# An antibody interface with a VOC domain-containing protein

The starting design was an antibody Fv directed at a VOC domain-containing protein from the Nitrospinae/Tectomicrobia group. Nothing was tested at the bench, so all structures and changes in binding described here are computational predictions.

Target sequence: MFEALSTVFLIGRDLAASRRFYSGILRLEEASVQGDHVRYRVGEAFLVIHAPIADEEMRAWNLEPLREPRGSGVVLTLRPADVDAAYRELKDRGAEVLFPPRDAPWGVRLFMVRDPDGFLIEVSRPAGK

Starting design: VH: QVQLVQSGAEVKKPGASVKVSCKASGYTITENDMHWVRQAPGQGLEWIGKISPAFGSTHFNQKFEDRATLTVDRSTSTVYMELSSLRSEDTAVYYCAKYYNGAFDYWGQGTTVTVSS VL: DIQMTQSPSSLSASVGDRVTITCRTSGNVINSVAWYQQKPGKAPKLLIYNSKKLQDAVPSRFSGSGSGTDYTLTISSLQPEDFATYYCQHLLEYPYTFGGGTKVEIK

Modelled complex:
């Protein structure tokens, strides 16, 4: 039935702030830039950050308008070549780091950062690989 | 081929309004934001605002927010810019421009608006 | 609002010269910069988008560079058809402001 997770679509409060984070701090490649969204290629998938969507537009798609707080219950995981090097680079660029790299009991080395809207980004790689 | 064709030159008196059209062809108008830019004689480029034609949402430069209106007729693939309460300093060439991938890739030919008493 | 300070306001050059035009932004625009060419009586024409990417059908003598708050348009070997006014623009957040322009004239 399903072939892949093709796109993660996030609706932010401020597209420019999101671009400062994903393009500026994370240094993800902007695959396309439009007035209301930016598309990032991440491996085989895309991450899309969209500007605020008006309540009436949300309802036209049979969706509830967004509520505060945002970002709850979701963690996006990005795999770097080197977790400790990524930590140093992101910290130096001003990322909100929640904790420094550590080994989790489920077999990964990870740290976490927070995006401008409260979405959690896990930066992790399998431990001992 | 993408083409943006604007309505003809306008001469207006102070206090009047002007409505400039921009007809798009060669692409589906709802795919991209349409922007408006003006240029006073001998001067640089000034961003006025934009419309997202899919749902008609707009953003304006604060300078024009109270006087500018942007609308779209999707059936004719035409965007309209209306500027009210005209003053002599509104004398300029007005351009529509298509937003794509971080720039204005196609521009209309321009519409000269002259405001004189 | 993010301001674009473009320099020089004008310059004189000869065919074959290397021309450099700069834009300084009041805040980091993350390479969201476009460069346009405008000839008298004509609409602007896009040259460079996303600070360094060349628009289709634009000659390779045009190039863009820069990052953060400092951006540059370079014409490696000026041709007769390149005498025009050039504008930078940022497109990070509204308003999408333009630089003041640089008029490139025949020496």
């Amino acid at each position: 039935m399903f072939e892949a997770l093709s796109t993660v679509f996030l609706i932010g409060r401020d597209l420019a702030a999101s671009r400062r984070f994903y393009s500026g701090i994370l240094r993800l490649e902007e695959a396309s830039v439009q007035g209301d969204h930016v598309r990032y290629r991440v491996g085989e998938a895309f991450l899309v950050i969209h500007a605020p969507i008006a309540d009436e537009e949300m309802r036209a798609w049979n969706l509830e308008p967004l509520r505060e707080p945002r970002g709850s219950g979701v963690v996006l995981t990005l795999r770097p070549a080197d977790v400790d090097a990524a930590y140093r680079e992101l910290k130096d660029r001003g990322a909100e780091v929640l904790f420094p790299p550590r080994d989790a009991p489920w077999g990964v080395r990870l740290f976490m950062v927070r995006d401008p809207d409260g979405f959690l980004i896990e930066v992790s790689r399998p431990a001992g690989k | 081929q993408v083409q943006l064709v604007q309505s003809g030159a306008e001469v207006k008196k102070p206090g009047a309004s002007v409505k400039v059209s921009c007809k798009a062809s060669g692409y589906t108008i709802t795919e991209n934001d349409m922007h408006w830019v003006r240029q006073a004689p001998g001067q640089g480029l000034e961003w006025i605002g934009k419309i997202s034609p899919a749902f008609g949402s707009t953003h304006f430069n604060q300078k024009f927010e109270d006087r500018a209106t942007l609308t779209v007729d999707r059936s004719t693939s035409t965007v309209y810019m209306e500027l009210s309460s005209l003053r002599s300093e509104d004398t300029a060439v007005y351009y529509c421009a298509k937003y794509y991938n971080g720039a204005f890739d196609y521009w209309g030919q321009g519409t000269t608006v002259t405001v004189s008493s | 609002d993010i301001q674009m300070t473009q320099s020089p306001s004008s310059l004189s050059a000869s065919v074959g010269d290397r021309v450099t035009i700069t834009c300084r932004t009041s805040g980091n625009v993350i390479n969201s910069v476009a460069w346009y060419q405008q000839k008298p009586g004509k609409a602007p024409k896009l040259l460079i988008y996303n600070s360094k990417k060349l628009q289709d059908a634009v000659p390779s003598r045009f190039s863009g560079s820069g990052s953060g708050t400092d951006y540059t348009l370079t014409i490696s070997s000026l041709q007769p058809e390149d005498f025009a006014t050039y504008y930078c623009q940022h497109l990070l957040e509204y308003p999408y402001t333009f630089g003041g322009g640089t008029k490139v004239e025949i020496k």

Residues are numbered sequentially along each chain, rather than by an antibody convention. The light chain lay against a target helix bearing Ala16, Arg19, Arg20 and Ser23. Heavy-chain CDR-H3 met the target strand at Val33 and Gln34 and the adjoining Gly35, while CDR-H2 reached Glu57 on another target helix. Each round mutated the template, meaning the best design up to that point, and was judged against it.

## CDR-H3 beside the target strand

Round 1 introduced heavy-chain Tyr100Asp, replacing a ring that only grazed target Val33 and Gln34. Predicted binding was stronger, and the variant became the template. The aspartate hydrogen-bonded to target Gln34, although light-chain Ile30 lost contact with target Arg20 and Ser23. A short hydrogen-bond acceptor probably suited the glutamine amide better than a loosely placed ring.

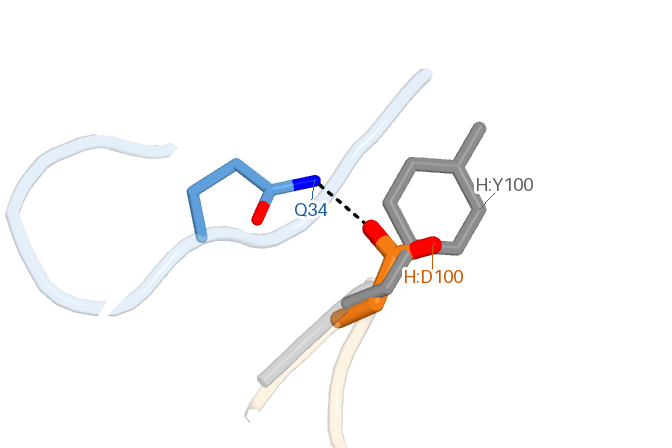
Heavy-chain Tyr100Asp beside target Gln34, with the old side chain in gray, the new one in orange and the target in blue. Each close-up shows one of several predicted models, with close polar atoms joined by dashes; a bond that most other predictions lack is treated as absent in the text.

## Contacts with the target helices

Round 2 combined heavy-chain Phe55Arg with light-chain Ile30Glu and Ser32Glu. The phenylalanine had rested against target Glu57, the isoleucine had touched target Arg19, and the serine had hydrogen-bonded to that arginine. The result was a large predicted loss, and the set was discarded. No reliable binding arrangement emerged, even though each new charge looked complementary, and no single mutation could be blamed.

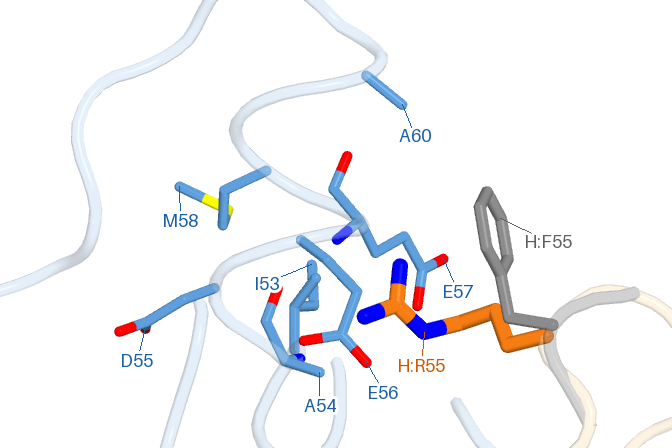
Heavy-chain Phe55Arg, overlaid on the template's pose, near target Glu57 and its neighbours.

In round 3, light-chain Leu92Tyr replaced a CDR-L3 residue nestled against target Ala16, Arg19 and Arg20. This was predicted to destabilize the complex severely, so leucine stayed. The variant could not be placed with confidence; a long, rigid ring may not have fitted the space that leucine filled.

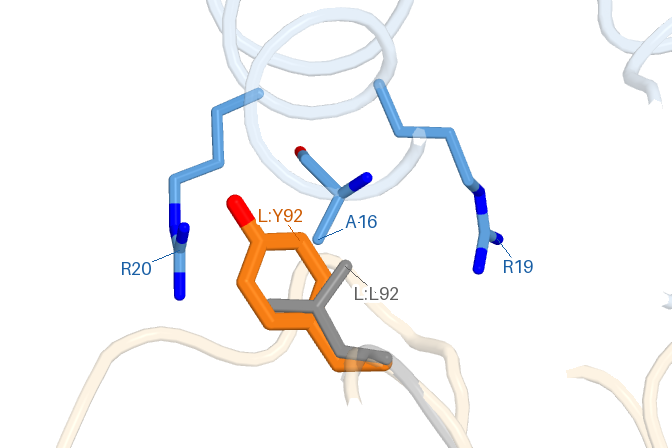
Light-chain Leu92Tyr, overlaid on the template's pose, with target Ala16, Arg19 and Arg20.

Round 4 tested light-chain Glu93Leu, at a position that formed a salt bridge with target Arg20. Predicted binding was much weaker, and the template was unchanged. The modelled pose was uncertain, but leucine cannot pair with a positive charge, which suggested that the salt bridge mattered.

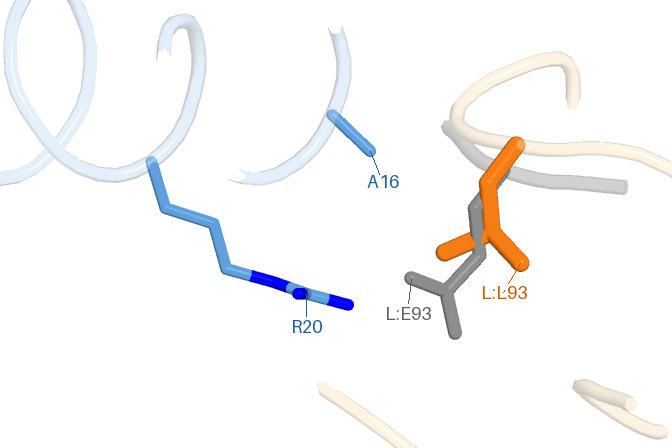
Light-chain Glu93Leu near target Ala16 and Arg20.

## The strand edge and target Arg19

Round 5 brought together heavy-chain Asp33Thr, Tyr99Arg and Asn101Ser. Asp33 had brushed target Gly35, and Tyr99 had lain against target Gln34 and Gly35. Asn101 had hydrogen-bonded to the backbone of target Val33, apparently through both its main chain and its side chain. A large predicted loss ruled the combination out. Without a dependable structure, the cost could not be divided among the mutations.

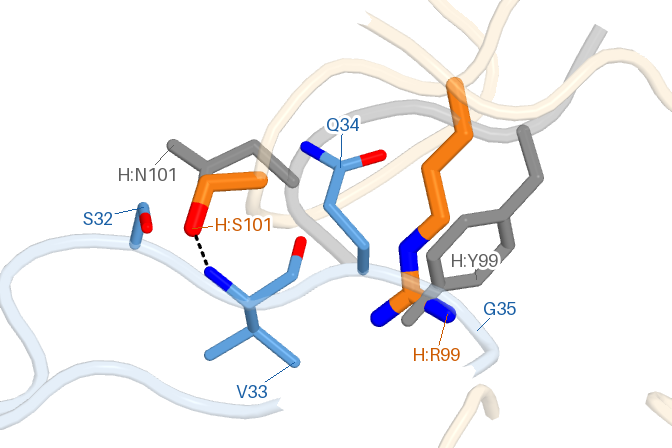
Heavy-chain Tyr99Arg and Asn101Ser along target residues Ser32 to Gly35.

Light-chain Ser32Gly, in round 6, removed a side chain from a residue hydrogen-bonded to target Arg19. Predicted binding fell sharply, and serine was retained. No convincing pose was found. Loss of the hydroxyl, or added flexibility in CDR-L1, could have been responsible.

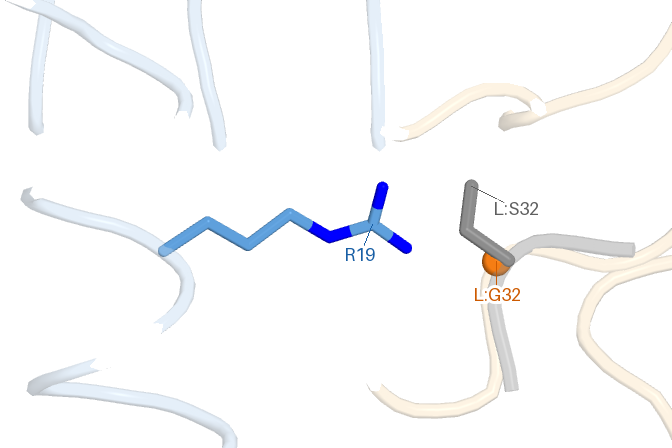
Light-chain Ser32Gly beside target Arg19.

Round 7 replaced the same hydrogen-bonding serine through light-chain Ser32Tyr. This too was predicted to destabilize the complex greatly and was set aside. The pose was again unresolved. Since tyrosine carries its hydroxyl much farther out, the position seemed to need a side chain both small and polar.

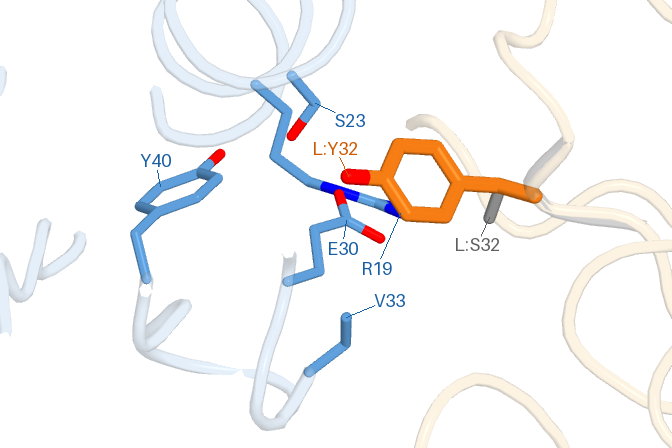
Light-chain Ser32Tyr, overlaid on the template's pose, among target Arg19, Ser23, Glu30, Val33 and Tyr40.

Round 8 examined heavy-chain Asn101Leu, at the residue bonded to the backbone of target Val33. The predicted loss was large, and asparagine remained. The variant had no trustworthy pose. Leucine is similar in size but lacks the amide, so side-chain hydrogen bonding was probably important, a reading compatible with the shorter serine in round 5.

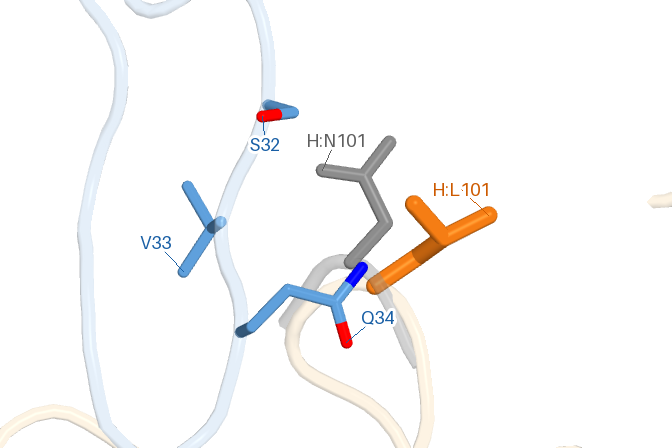
Heavy-chain Asn101Leu beside target Ser32, Val33 and Gln34.

## CDR-H2 and target Glu57

In round 9, heavy-chain Phe55Lys replaced the ring resting on target Glu57. The mutation was predicted to stabilize the complex and entered the template. Lysine preserved the contact and added a salt bridge to that glutamate, the likely source of the gain. Arginine might have done likewise in round 2, but its effect could not be separated from the accompanying light-chain mutations.

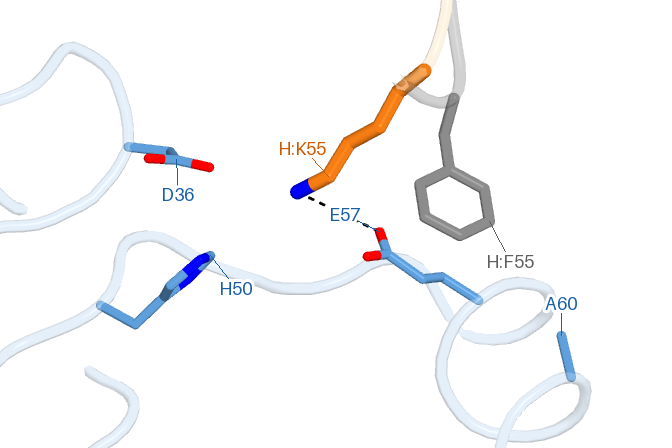
Heavy-chain Phe55Lys with target Asp36, His50, Glu57 and Ala60.

## CDR-H3 between strand and helix

Round 10 made heavy-chain Tyr99Gln, removing the ring that lay against target Gln34 and Gly35. Predicted binding was far weaker, and tyrosine was kept. No secure pose resulted. A flexible polar chain was probably a poor substitute for a flat surface over the exposed backbone of a glycine.

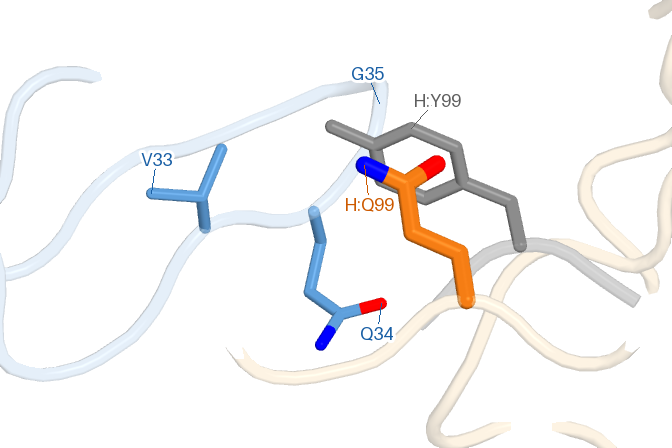
Heavy-chain Tyr99Gln near target Val33, Gln34 and Gly35.

Heavy-chain Tyr99Arg was tried alone in round 11, replacing the same ring. It produced another large predicted loss and was dropped. The binding arrangement was uncertain, but the result reinforced the apparent need for an aromatic residue and showed that this mutation alone could have accounted for round 5.

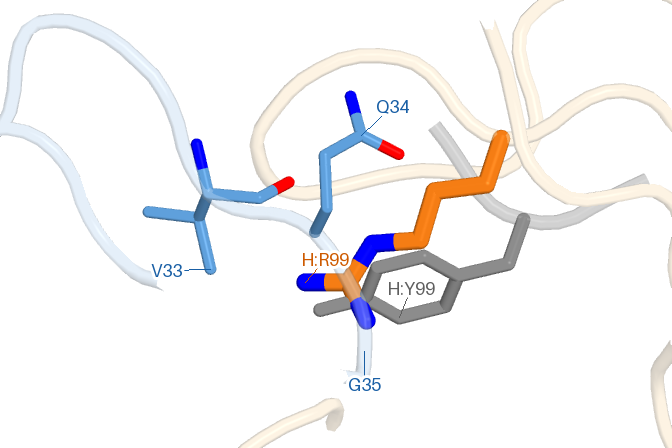
Heavy-chain Tyr99Arg near target Val33, Gln34 and Gly35.

Round 12 introduced heavy-chain Gly102Ser, where glycine had made a main-chain hydrogen bond with target Val33. A predicted gain followed, and serine joined the template. The bond to Val33 gave way to one with target Arg19. A small, neutral hydroxyl apparently let the heavy chain engage an arginine already contacted by the light chain.

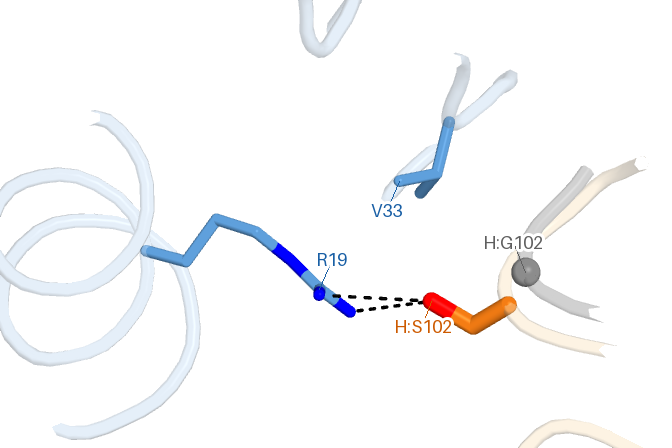
Heavy-chain Gly102Ser with target Arg19 and Val33.

## The loops around target Arg19 and Glu30

Round 13 repeated light-chain Ser32Tyr on the updated template, in which the serine made only marginal contact with target Arg19. Predicted binding was again much weaker, so serine stayed. No credible pose was obtained. With little direct contact to lose, crowding by the ring seemed the likelier explanation.

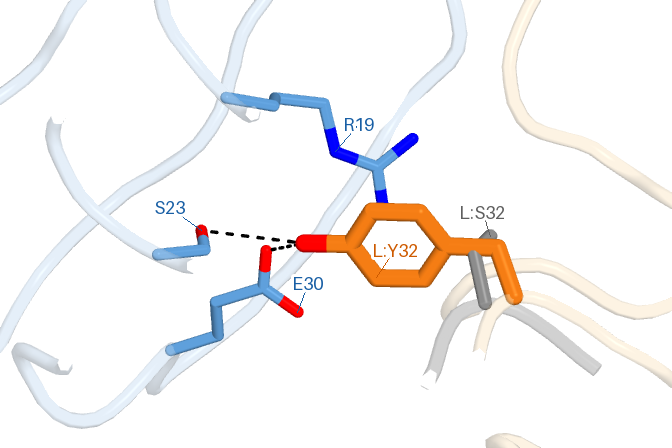
Light-chain Ser32Tyr near target Arg19, Ser23 and Glu30.

Round 14 combined heavy-chain Tyr99Phe with light-chain Ile30Pro and Asn50Leu. In this template, Tyr99 contacted target Gln34, Ile30 lay against target Arg19 and Gly24, and Asn50 skimmed target Glu30. Together they were predicted to stabilize the complex, and all were carried forward.

Phenylalanine covered target Gln34 and Gly35, proline sat against target Arg20 and Gly24, and leucine lightly touched target Arg19, Glu30 and Val33. The unchanged light-chain Asn31 now pressed against target Glu30 and hydrogen-bonded to it. Proline may have reshaped CDR-L1, although no mutation could be credited individually. The hydroxyl of Tyr99 was evidently dispensable in this setting.

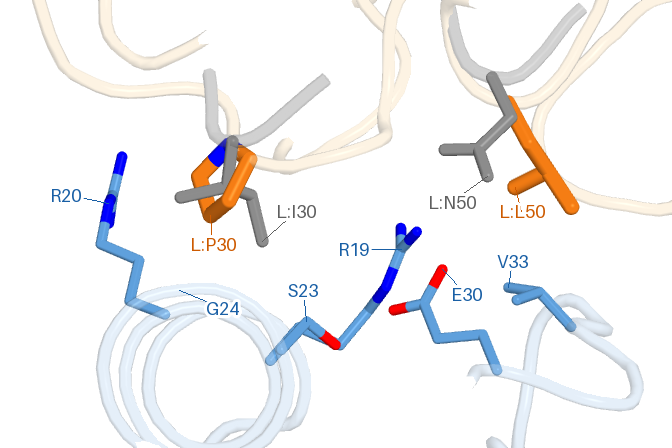
Light-chain Ile30Pro and Asn50Leu with target Arg19, Arg20, Ser23, Gly24, Glu30 and Val33.

In round 15, heavy-chain Ser102Asp replaced the serine hydrogen-bonded to target Arg19. The outcome was a large predicted loss, and serine was retained. Aspartate did form a salt bridge with Arg19 and touched target Val33. However, heavy-chain Asn32 lost its hydrogen bond to target Gln34, and light-chain Asn31 lost its contacts with target Glu30. Accommodating the larger, charged group probably shifted the interface at a cost the salt bridge could not repay.

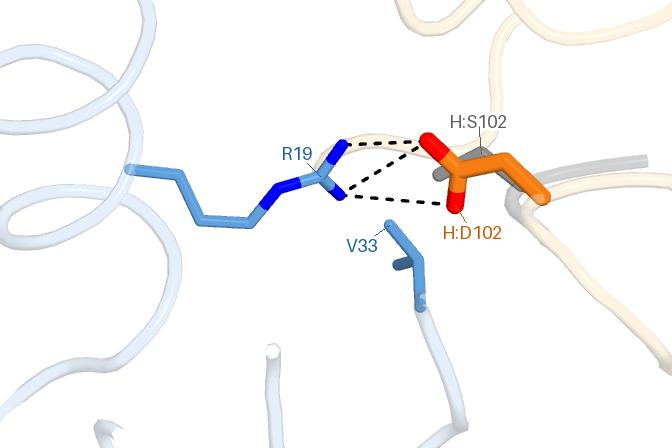
Heavy-chain Ser102Asp with target Arg19 and Val33.

## What the target asks of a binder

The best design came from round 14. It carried heavy-chain Phe55Lys, Tyr99Phe, Tyr100Asp and Gly102Ser, with light-chain Ile30Pro and Asn50Leu. Its interface was modelled with confidence, and its predicted binding was far stronger than that of the starting design.

Final design: VH: QVQLVQSGAEVKKPGASVKVSCKASGYTITENDMHWVRQAPGQGLEWIGKISPAKGSTHFNQKFEDRATLTVDRSTSTVYMELSSLRSEDTAVYYCAKFDNSAFDYWGQGTTVTVSS VL: DIQMTQSPSSLSASVGDRVTITCRTSGNVPNSVAWYQQKPGKAPKLLIYLSKKLQDAVPSRFSGSGSGTDYTLTISSLQPEDFATYYCQHLLEYPYTFGGGTKVEIK

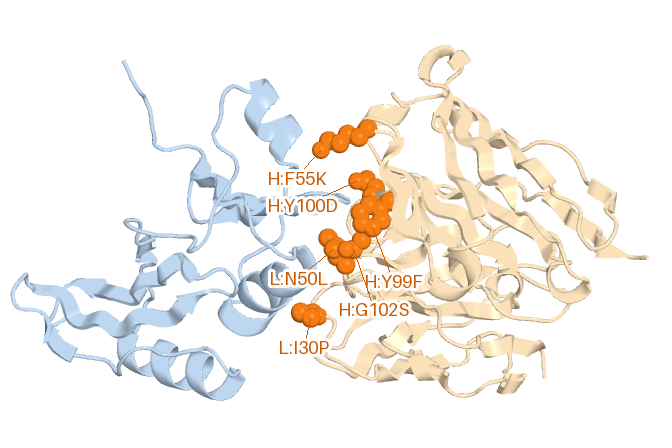
The final complex, with the target in pale blue, the binder in pale orange and side chains that differ from the start as orange spheres.

Along the target strand, the predictions favored an aromatic ring at heavy-chain position 99 over Gln34 and Gly35, aspartate at 100 for Gln34, and asparagine at 101 for the Val33 backbone. Target Glu57 was best served by lysine at heavy-chain position 55.

On the arginine-bearing helix, they favored small, neutral hydrogen-bonding partners for target Arg19, namely serines at heavy-chain 102 and light-chain 32. Light-chain Leu92 supplied a nonpolar surface and Glu93 a countercharge for target Arg20. Light-chain Pro30 and Leu50 were supported only as part of a combination, which also brought light-chain Asn31 against target Glu30.

The predictions argued against tyrosine at light-chain 32 or 92, glycine at light-chain 32, flexible polar chains at heavy-chain 99, and leucine in place of heavy-chain Asn101 or light-chain Glu93. They also disfavored aspartate at heavy-chain 102, where an added salt bridge came at the expense of contacts elsewhere.